# Fitting an antibody to the helices of ComFB

How does an antibody grip a surface that water already serves well? This site on the bacterial competence protein ComFB is largely helical, with amides and charges of both signs scattered among its nonpolar side chains. Any polar group buried there gives up water and needs a suitable partner in return.

The target sequence: MSELQSVHNYYERPVFNHIQENYLNVGLTENQLADMACIALNRIAPRYIRHDIDMSFYMSSEEYQEIQTRVEKAVKKAFKKVKKLDGLERT

The starting antibody Fv: VH: QVQLQQSGTELMRPGASVKISCKAFGYSNDYFFFNWMKQRPGQGLDWIGYIDFEYGRTTNNRKFKGKATLTVDRSSSTAYMELSSLTSEDSAVYYCARSLYLQFYFRYWGQGTLVTVSA VL: DIVLTQSPTYLAVSLGQRATISCRASESLSPLSSENIHWYQQKPGQPPKLLIYRLSRLQSGIPARFSGSGSRTDFTLTINPVETDDVATYYCQQSDIHSSTFGSGTKLEIK

Predicted structure:
């Protein structure tokens, strides 16, 4: 039970939430949604933190919106990539 | 699909305390907030505050400091709001709603809990 | 805290016409902070329903005749054309991680 296990990328939660809120009904499997999350996270410079969610609490309204937009754009691009690969597999 | 189910109507006397609940269903992760709103008859919505489901940390509207206490029980996926020292001004419908990290708009609402305070 | 003032309080519109509901913020919002504006519909006995989020984005399942726009202090919900199902009270909201504020409300009726 090491404190090192608490280290994670801040963007995991916003990316997962955005996918679950906006992409569950677009005809992708759970595996494709997971691939989409990976692609999106790899397009965003990671920000490693521990369990503390307080980073979001100290953000300005502008920082909050910039991060929201960054997540949205990365997920949208990941979706297009997963859809392109899905189309190739079906042909 | 996320669903929020609130506890039933409360008929209360002035000076008492009441604890109402909001149970979450259909979520796939713990990364969300329970928000609470007050709506008196024929009036608009007042935001009371939120509680982080994962960590139990709260942010409260100053207007409700000392009036509303927010708690969460992770094992039952249930948020609670306790209203203390009830007066007739506390007679309202109370809603819970979910927000997410970075998404502070409310797609999912509970059905509302009516609290009536009468002498 | 930002105060949101809606106008008019009461709006009667003929079926098939355009309804325009205004929400005025007590402080000027930057283009990024304008993304904190959202709109809800509420019918009697029901919780509010999200219509428009982040200024102008249409929520899934909401008809395209609903739209949101605005900048700085002045934000607008437009319903065009108005249908009988639109009889309700409408609220704007400004929110972030620190606070949430709802507008005073606009009750729409068909005349």

All structures and effects on binding described here were computed, and none was tested at the bench. The prefixes H: and L: mark the binder's heavy and light chains, and residues without a prefix belong to the target. Numbering runs sequentially along each chain rather than following an antibody scheme. Each variant was built on the incumbent, the best design up to that point, and compared with it.

## 1. H:Y31→R and L:R54→S

We began with a design that had no reliable pose, so neither H:Y31 in CDR-H1 nor L:R54 in CDR-L2 had known partners. One replacement traded an aromatic ring for a positive charge, and the other removed a positive charge.

The variant's predicted affinity for the target decreased. It also lacked a reliable pose, leaving no contacts to explain the drop, and the starting design remained the incumbent.

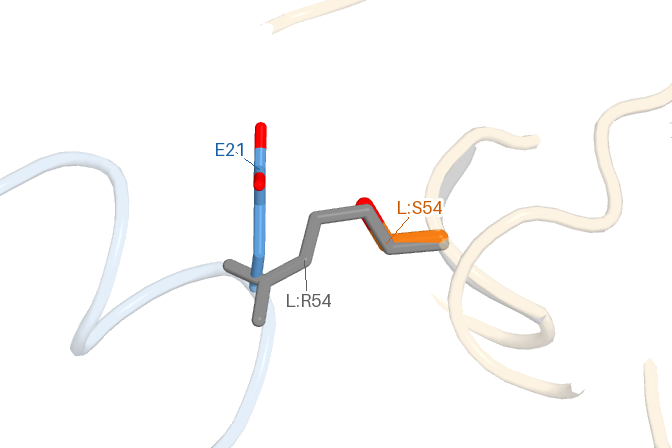
L:R54→S near target E21, with the old binder laid onto the new pose; in the close-ups, the old side chain is gray, the new one orange and target residues blue. Dashes in these pictures mark polar contacts in a single prediction; the text goes by what most predictions agree on, which may be fewer bonds.

## 2. H:L100→G

H:L100, in CDR-H3, likewise had no assignable contacts. Glycine removed its side chain and gave the backbone more freedom.

The replacement left predicted binding about unchanged. The pose stayed uncertain, so we learned little about the position, and the leucine was kept.

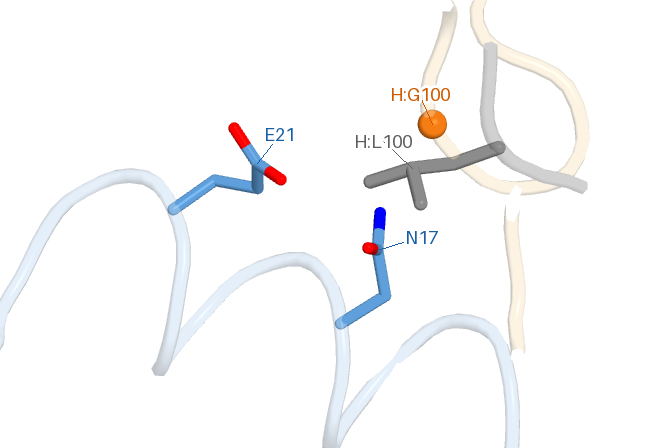
H:L100→G, shown with target N17 and E21.

## 3. H:R57→Y

In CDR-H2, the long, charged H:R57, whose partners were also unknown, gave way to a neutral aromatic residue.

The variant's modelled engagement with the target intensified, and it became the incumbent. A credible pose emerged, with H:Y57 hydrogen-bonding to H51 and packing against I53. Tyrosine probably suited this spot because it offered both a polar group for the histidine and a flat face for the isoleucine.

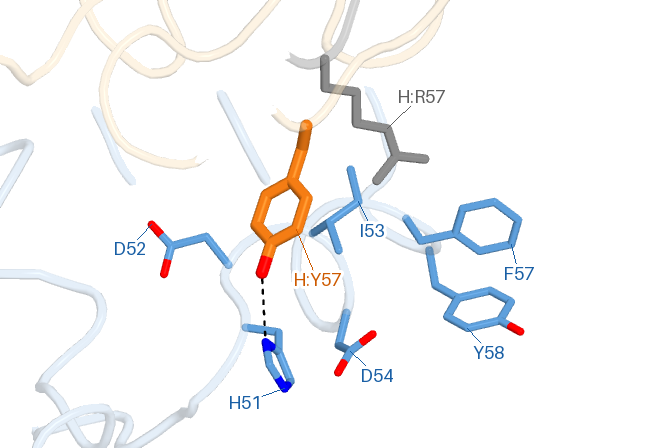
H:R57→Y among target H51, D52, I53 and their neighbours.

## 4. L:L32→Y and L:S33→H

In CDR-L1, L:L32 lay against E62 and E66, while L:S33 grazed S61 and E62. Both received larger, ring-bearing side chains.

Had this pair been adopted, the target would have been held far more weakly, according to the prediction. The pose became unreliable, and we kept the incumbent. The rings may have crowded the loop against the helix, though this variant could not separate their effects.

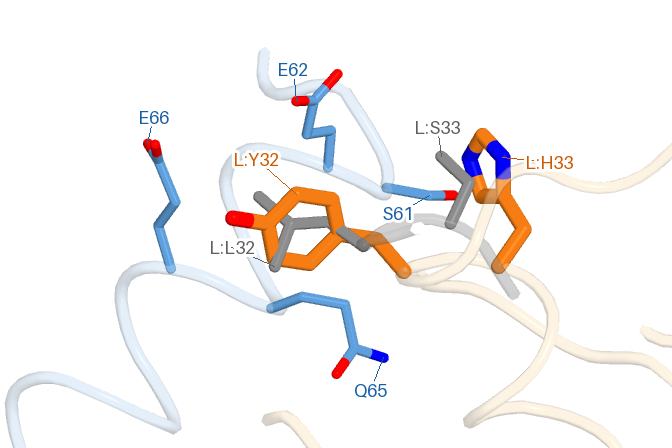
L:L32→Y and L:S33→H beside target S61, E62, Q65 and E66.

## 5. L:E35→V

Further along that loop, L:E35 rested against Q65. Valine made the position shorter, branched and uncharged.

With L:E35→V, the binder ranked below the incumbent in predicted binding and was set aside. No dependable pose remained. Valine perhaps lacked the reach or polarity to sit beside the glutamine, or it may have altered the loop's shape.

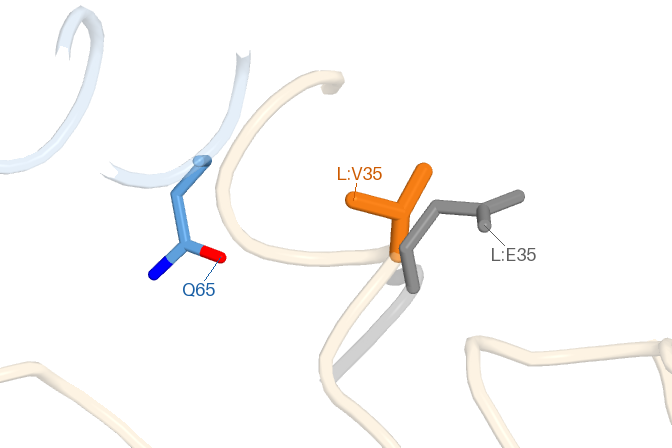
L:E35→V next to target Q65.

## 6. L:L32→F

Here L:L32, the leucine against E62 and E66, was replaced alone by phenylalanine.

The variant's predicted affinity fell sharply, its pose could no longer be trusted, and the leucine stayed. One ring at this position was therefore enough, without a tyrosine hydroxyl or a neighbouring histidine. A rigid aromatic side chain probably fitted poorly against this acidic stretch of helix.

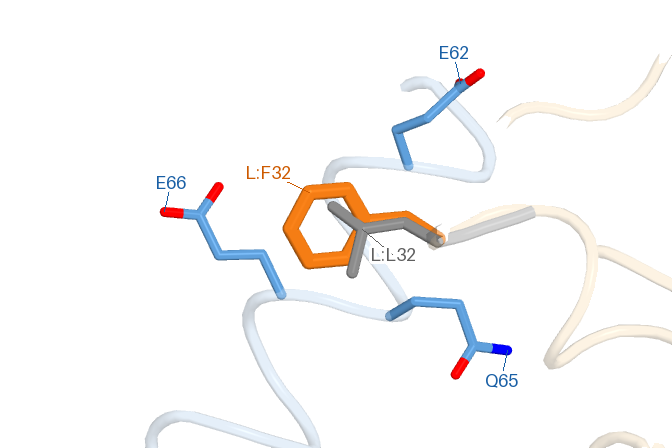
L:L32→F facing target E62, Q65 and E66.

## 7. H:D52→S and L:N36→Y

H:D52 in CDR-H2 formed a salt bridge with R13. L:N36 in CDR-L1 hydrogen-bonded to S61 and Q65 and leaned on Y64.

Together, the replacements greatly weakened predicted binding and were dropped. The model no longer settled on a pose. Serine could not supply the charge that paired with R13, and tyrosine was a bulky substitute for a small amide, so either or both could have been responsible.

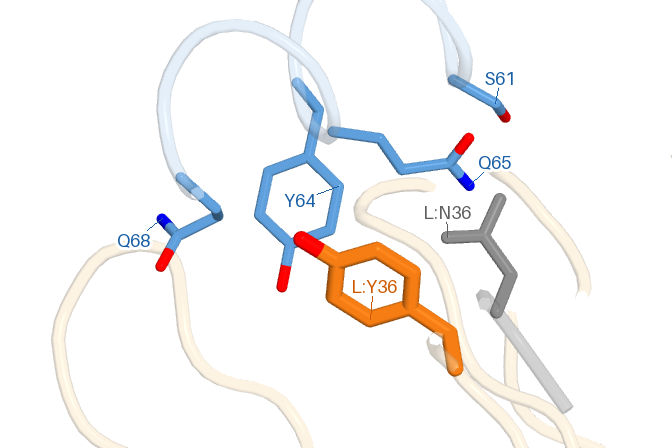
L:N36→Y with target S61, Y64, Q65 and Q68.

## 8. H:Q103→F

H:Q103 in CDR-H3 only brushed E21 and Q68. Phenylalanine put a broad nonpolar ring in place of its amide.

The variant's computed engagement with the target grew, making it the new incumbent. H:F103 packed against Q68 and E72, presumably using the carbon-rich stems of those polar side chains.

The surrounding contacts shifted too. H:R98 gained a salt bridge with E21, while H:R107 packed on E21 and hydrogen-bonded to N22. Hydrogen bonds from H:N29 to N17, L:S30 to E62 and L:N36 to Q65 were lost. The ring may have helped seat CDR-H3 well enough to outweigh those losses.

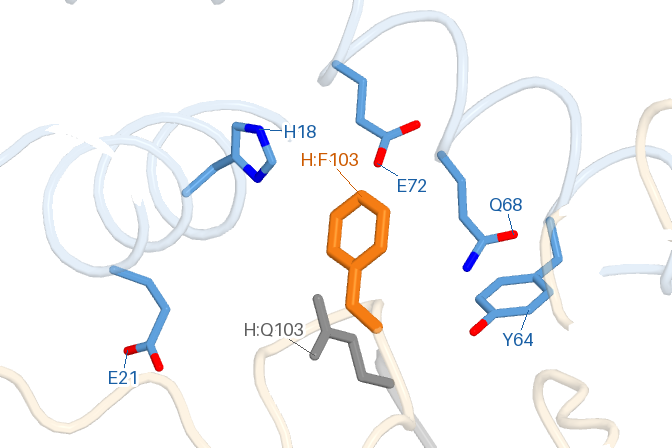
H:Q103→F amid target H18, E21, Y64, Q68 and E72.

## 9. H:Y101→F and L:S33→A

H:Y101 in CDR-H3 packed against Y10, R13, P14 and D52, and L:S33 now made only glancing contact with Q65. Each replacement removed a hydroxyl group.

With both adopted, the target was expected to be held more tightly, and this variant took over as incumbent. H:F101 lay against Y10 and S56, L:A33 still skimmed Q65, and H:N29 recovered its hydrogen bond to N17. Shedding hydroxyls with no evident partner on the target may have lowered the cost of displacing water, but neither replacement could be credited alone.

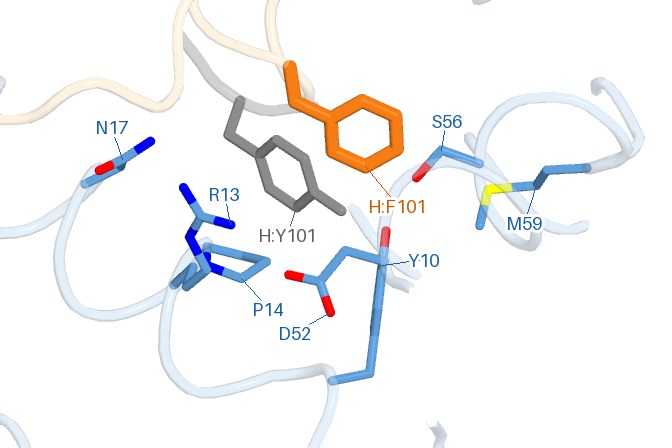
H:Y101→F surrounded by target Y10, R13, P14, D52 and S56.

## 10. H:Y55→W and H:L100→I

H:Y55 in CDR-H2 lightly touched R13, and H:L100 packed against N17 and E21. The first gained a larger ring, and the second had its branch moved next to the backbone.

With these replacements, the binder ranked far below the incumbent in predicted binding, and neither was kept. A reliable pose was lost. Tryptophan might have crowded R13, or isoleucine might have constrained CDR-H3; the pairing left that open.

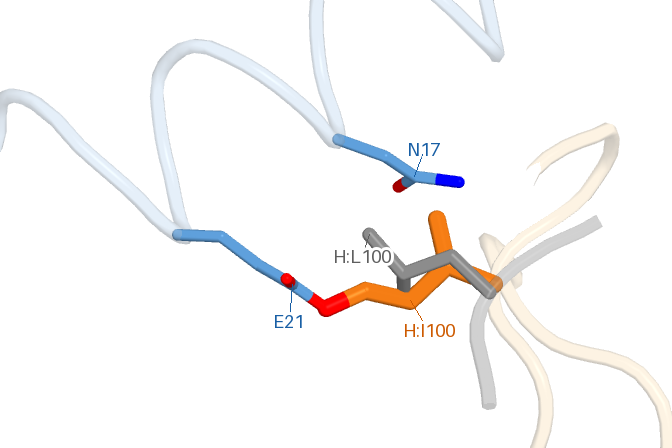
H:L100→I alongside target N17 and E21.

## 11. H:L100→G, L:S34→A and L:H98→S

This variant removed the side chain of H:L100 from its place against N17 and E21. It also changed L:S34 in CDR-L1, which had no persistent target contact, and L:H98 in CDR-L3, which grazed S56, F57 and M59.

The variant's predicted affinity increased, and it became the incumbent. H:G100 only skimmed N17, and neither L:A34 nor L:S98 kept steady contact with the target. Elsewhere, H:Y31 gained packing on F16 and H:Y55 on D52, and the salt bridge from H:D52 to R13 was restored. H:N29 lost its bond to N17, and H:F101 left Y10 and S56.

Trimming side chains may have let the heavy-chain loops settle differently. Glycine alone had made little difference in the starting design, so the gain could have depended on its companions or on the replacements adopted since.

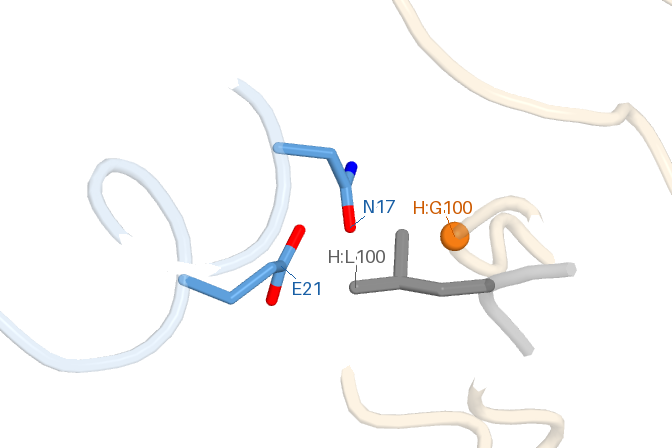
H:L100→G in this variant, with target N17 and E21.

## 12. H:F103→S and L:D96→M

H:F103 by now packed against H18, Q68 and E72, while L:D96 in CDR-L3 hydrogen-bonded to S61.

The two replacements severely weakened modelled binding, and the incumbent stood. The variant had no convincing pose. Serine could not cover the ring's surface, and methionine was a poor hydrogen-bond partner. Losing the ring plausibly mattered, given its earlier benefit, but its share was not isolated.

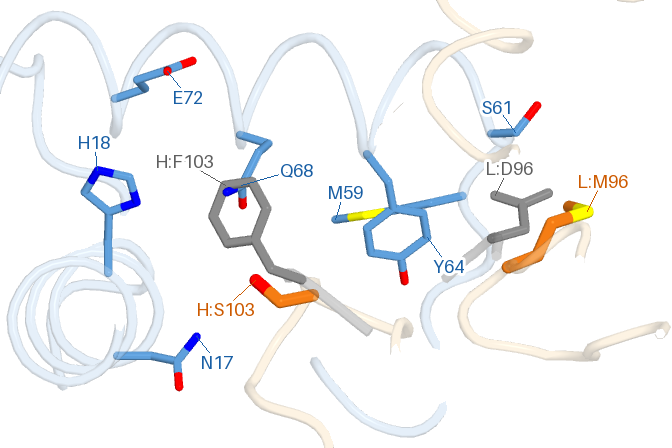
H:F103→S and L:D96→M, with target H18, S61, Y64, Q68 and E72.

## 13. H:S28→T

H:S28 in CDR-H1 had no lasting contact with the target. Threonine added a methyl group and preserved the hydroxyl.

The variant's predicted engagement remained steady, so the serine stayed. H:T28 just reached Q20, a contact at the rim that was probably too slight to matter.

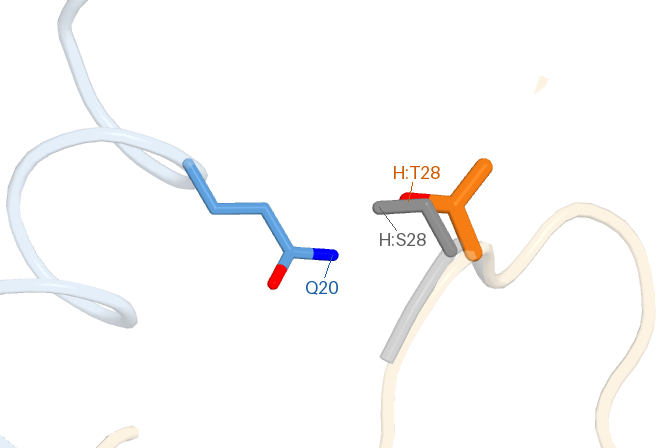
H:S28→T near target Q20.

## 14. H:F103→H, L:L32→Q and L:D96→H

Going in, H:F103 lay against H18, Q68 and E72, L:L32 rested on Q65, and L:D96 hydrogen-bonded to S61.

Had these replacements been adopted, the target was predicted to be held much more weakly, so the incumbent was retained. H:H103 packed only on Q68, and L:Q32 merely brushed Q65 and T69. L:H96 kept the bond to S61 and packed against S61 and Y64.

H:F101 gained a backbone hydrogen bond to N17, but H:L102 exchanged its packing on Y64 and I67 for H18, and H:R107 lost its bond to the E21 backbone. Weaker nonpolar packing by CDR-H3 was a plausible cause, although no single replacement could be blamed.

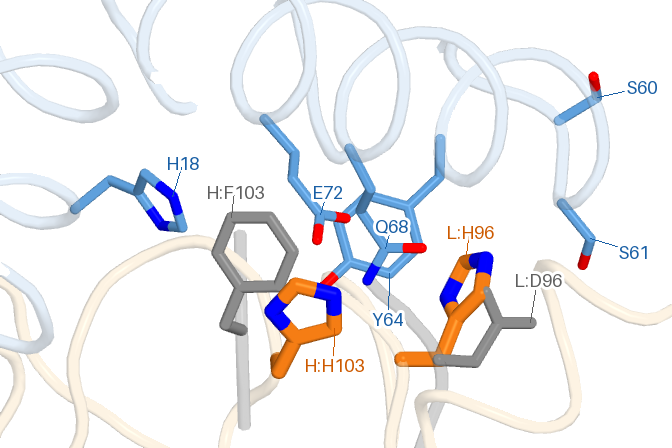
H:F103→H and L:D96→H among target H18, S61, Y64, Q68 and E72.

## 15. L:L32→P

L:L32, resting on Q65, became proline, a compact residue that restricts the backbone.

With L:L32→P, the binder ranked alongside the incumbent in predicted binding, and the leucine was retained. L:P32 still packed on Q65, and L:I97 picked up contact with M59. A modest aliphatic surface seemed sufficient here, although the aromatic residues had been tried in an earlier background.

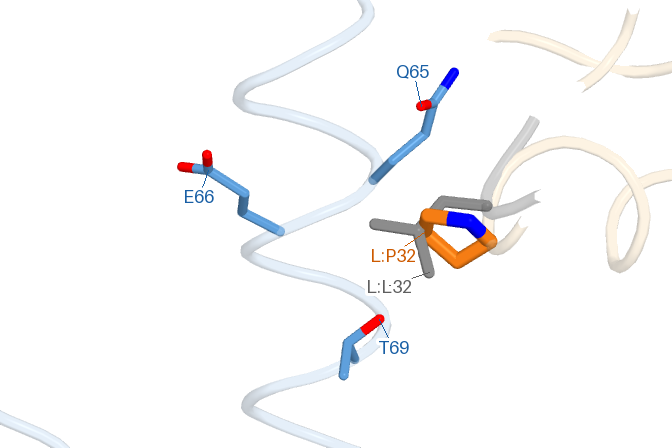
L:L32→P beside target Q65, E66 and T69.

## 16. H:S28→T and L:L32→P

This variant combined threonine at H:S28, which had no steady partner, with proline at L:L32, which lay on Q65.

The variant's predicted affinity was maintained, and the incumbent stayed in place. H:T28 made no persistent contact, while L:P32 packed on Q65. Two individually neutral replacements showed no sign of helping each other.

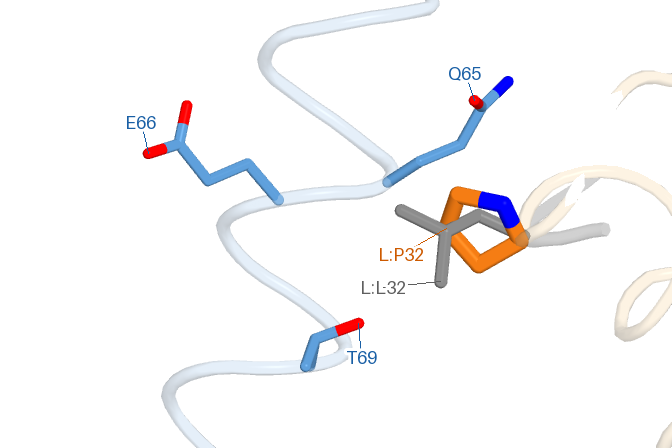
L:L32→P in the paired variant, with target Q65, E66 and T69.

## What the predictions favor at this site

The best design was variant 11, carrying H:R57→Y, H:L100→G, H:Y101→F, H:Q103→F, L:S33→A, L:S34→A and L:H98→S. Its predicted binding was far better than that of the starting design, and its interface was modelled with confidence.

Its sequence: VH: QVQLQQSGTELMRPGASVKISCKAFGYSNDYFFFNWMKQRPGQGLDWIGYIDFEYGYTTNNRKFKGKATLTVDRSSSTAYMELSSLTSEDSAVYYCARSGFLFFYFRYWGQGTLVTVSA VL: DIVLTQSPTYLAVSLGQRATISCRASESLSPLAAENIHWYQQKPGQPPKLLIYRLSRLQSGIPARFSGSGSRTDFTLTINPVETDDVATYYCQQSDISSSTFGSGTKLEIK

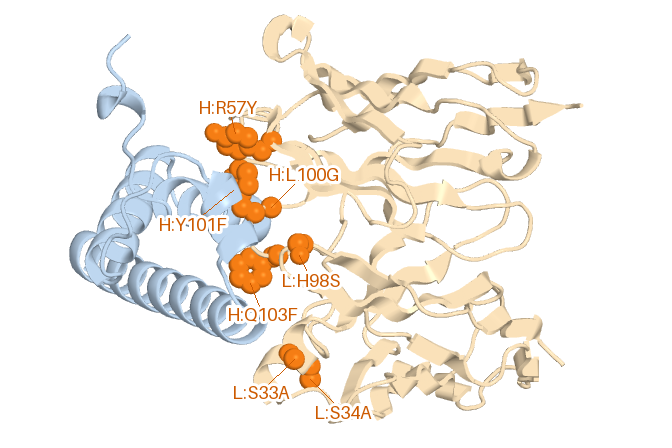
The whole final complex, with the target pale blue, the binder pale orange and side chains that differ from the start as orange spheres.

The predictions favored a nonpolar core in CDR-H3. H:F101 covered R13, P14 and N17, H:F103 met H18, Q68 and E72, and H:F104 lay on Y64. H:L102 packed against P14, Y64, I67 and V71, with backbone hydrogen bonds to Y64 and Q68. Outside that loop, H:Y57 suited H51 and I53, while H:Y31 lay on R13 and F16 and H:Y55 on R13 and D52. The clearest evidence supported H:Y57 and H:F103, each of which improved predicted binding as a lone replacement.

Around that core, the model paired opposite charges: H:D52 and H:E54 with R13, H:R98 and H:R107 with E21, and L:R54 and L:R57 with E72. Small polar side chains supplied hydrogen bonds, from H:N29 to Q20, L:N36 to Q68 and L:D96 to S61. Most of these roles rested on the modelled structure rather than on isolated replacements.

The predictions argued against aromatic rings at L:32, where leucine or proline served, and against valine at L:35. With less certainty, because the replacements came in groups, they also discouraged small or polar residues at H:103, extra bulk at H:55 or L:36, isoleucine at H:100, and loss of charge at H:52 or L:54. Overall, they favored aromatic and aliphatic packing from the heavy chain, matched charges around it, and compact side chains in CDR-L1.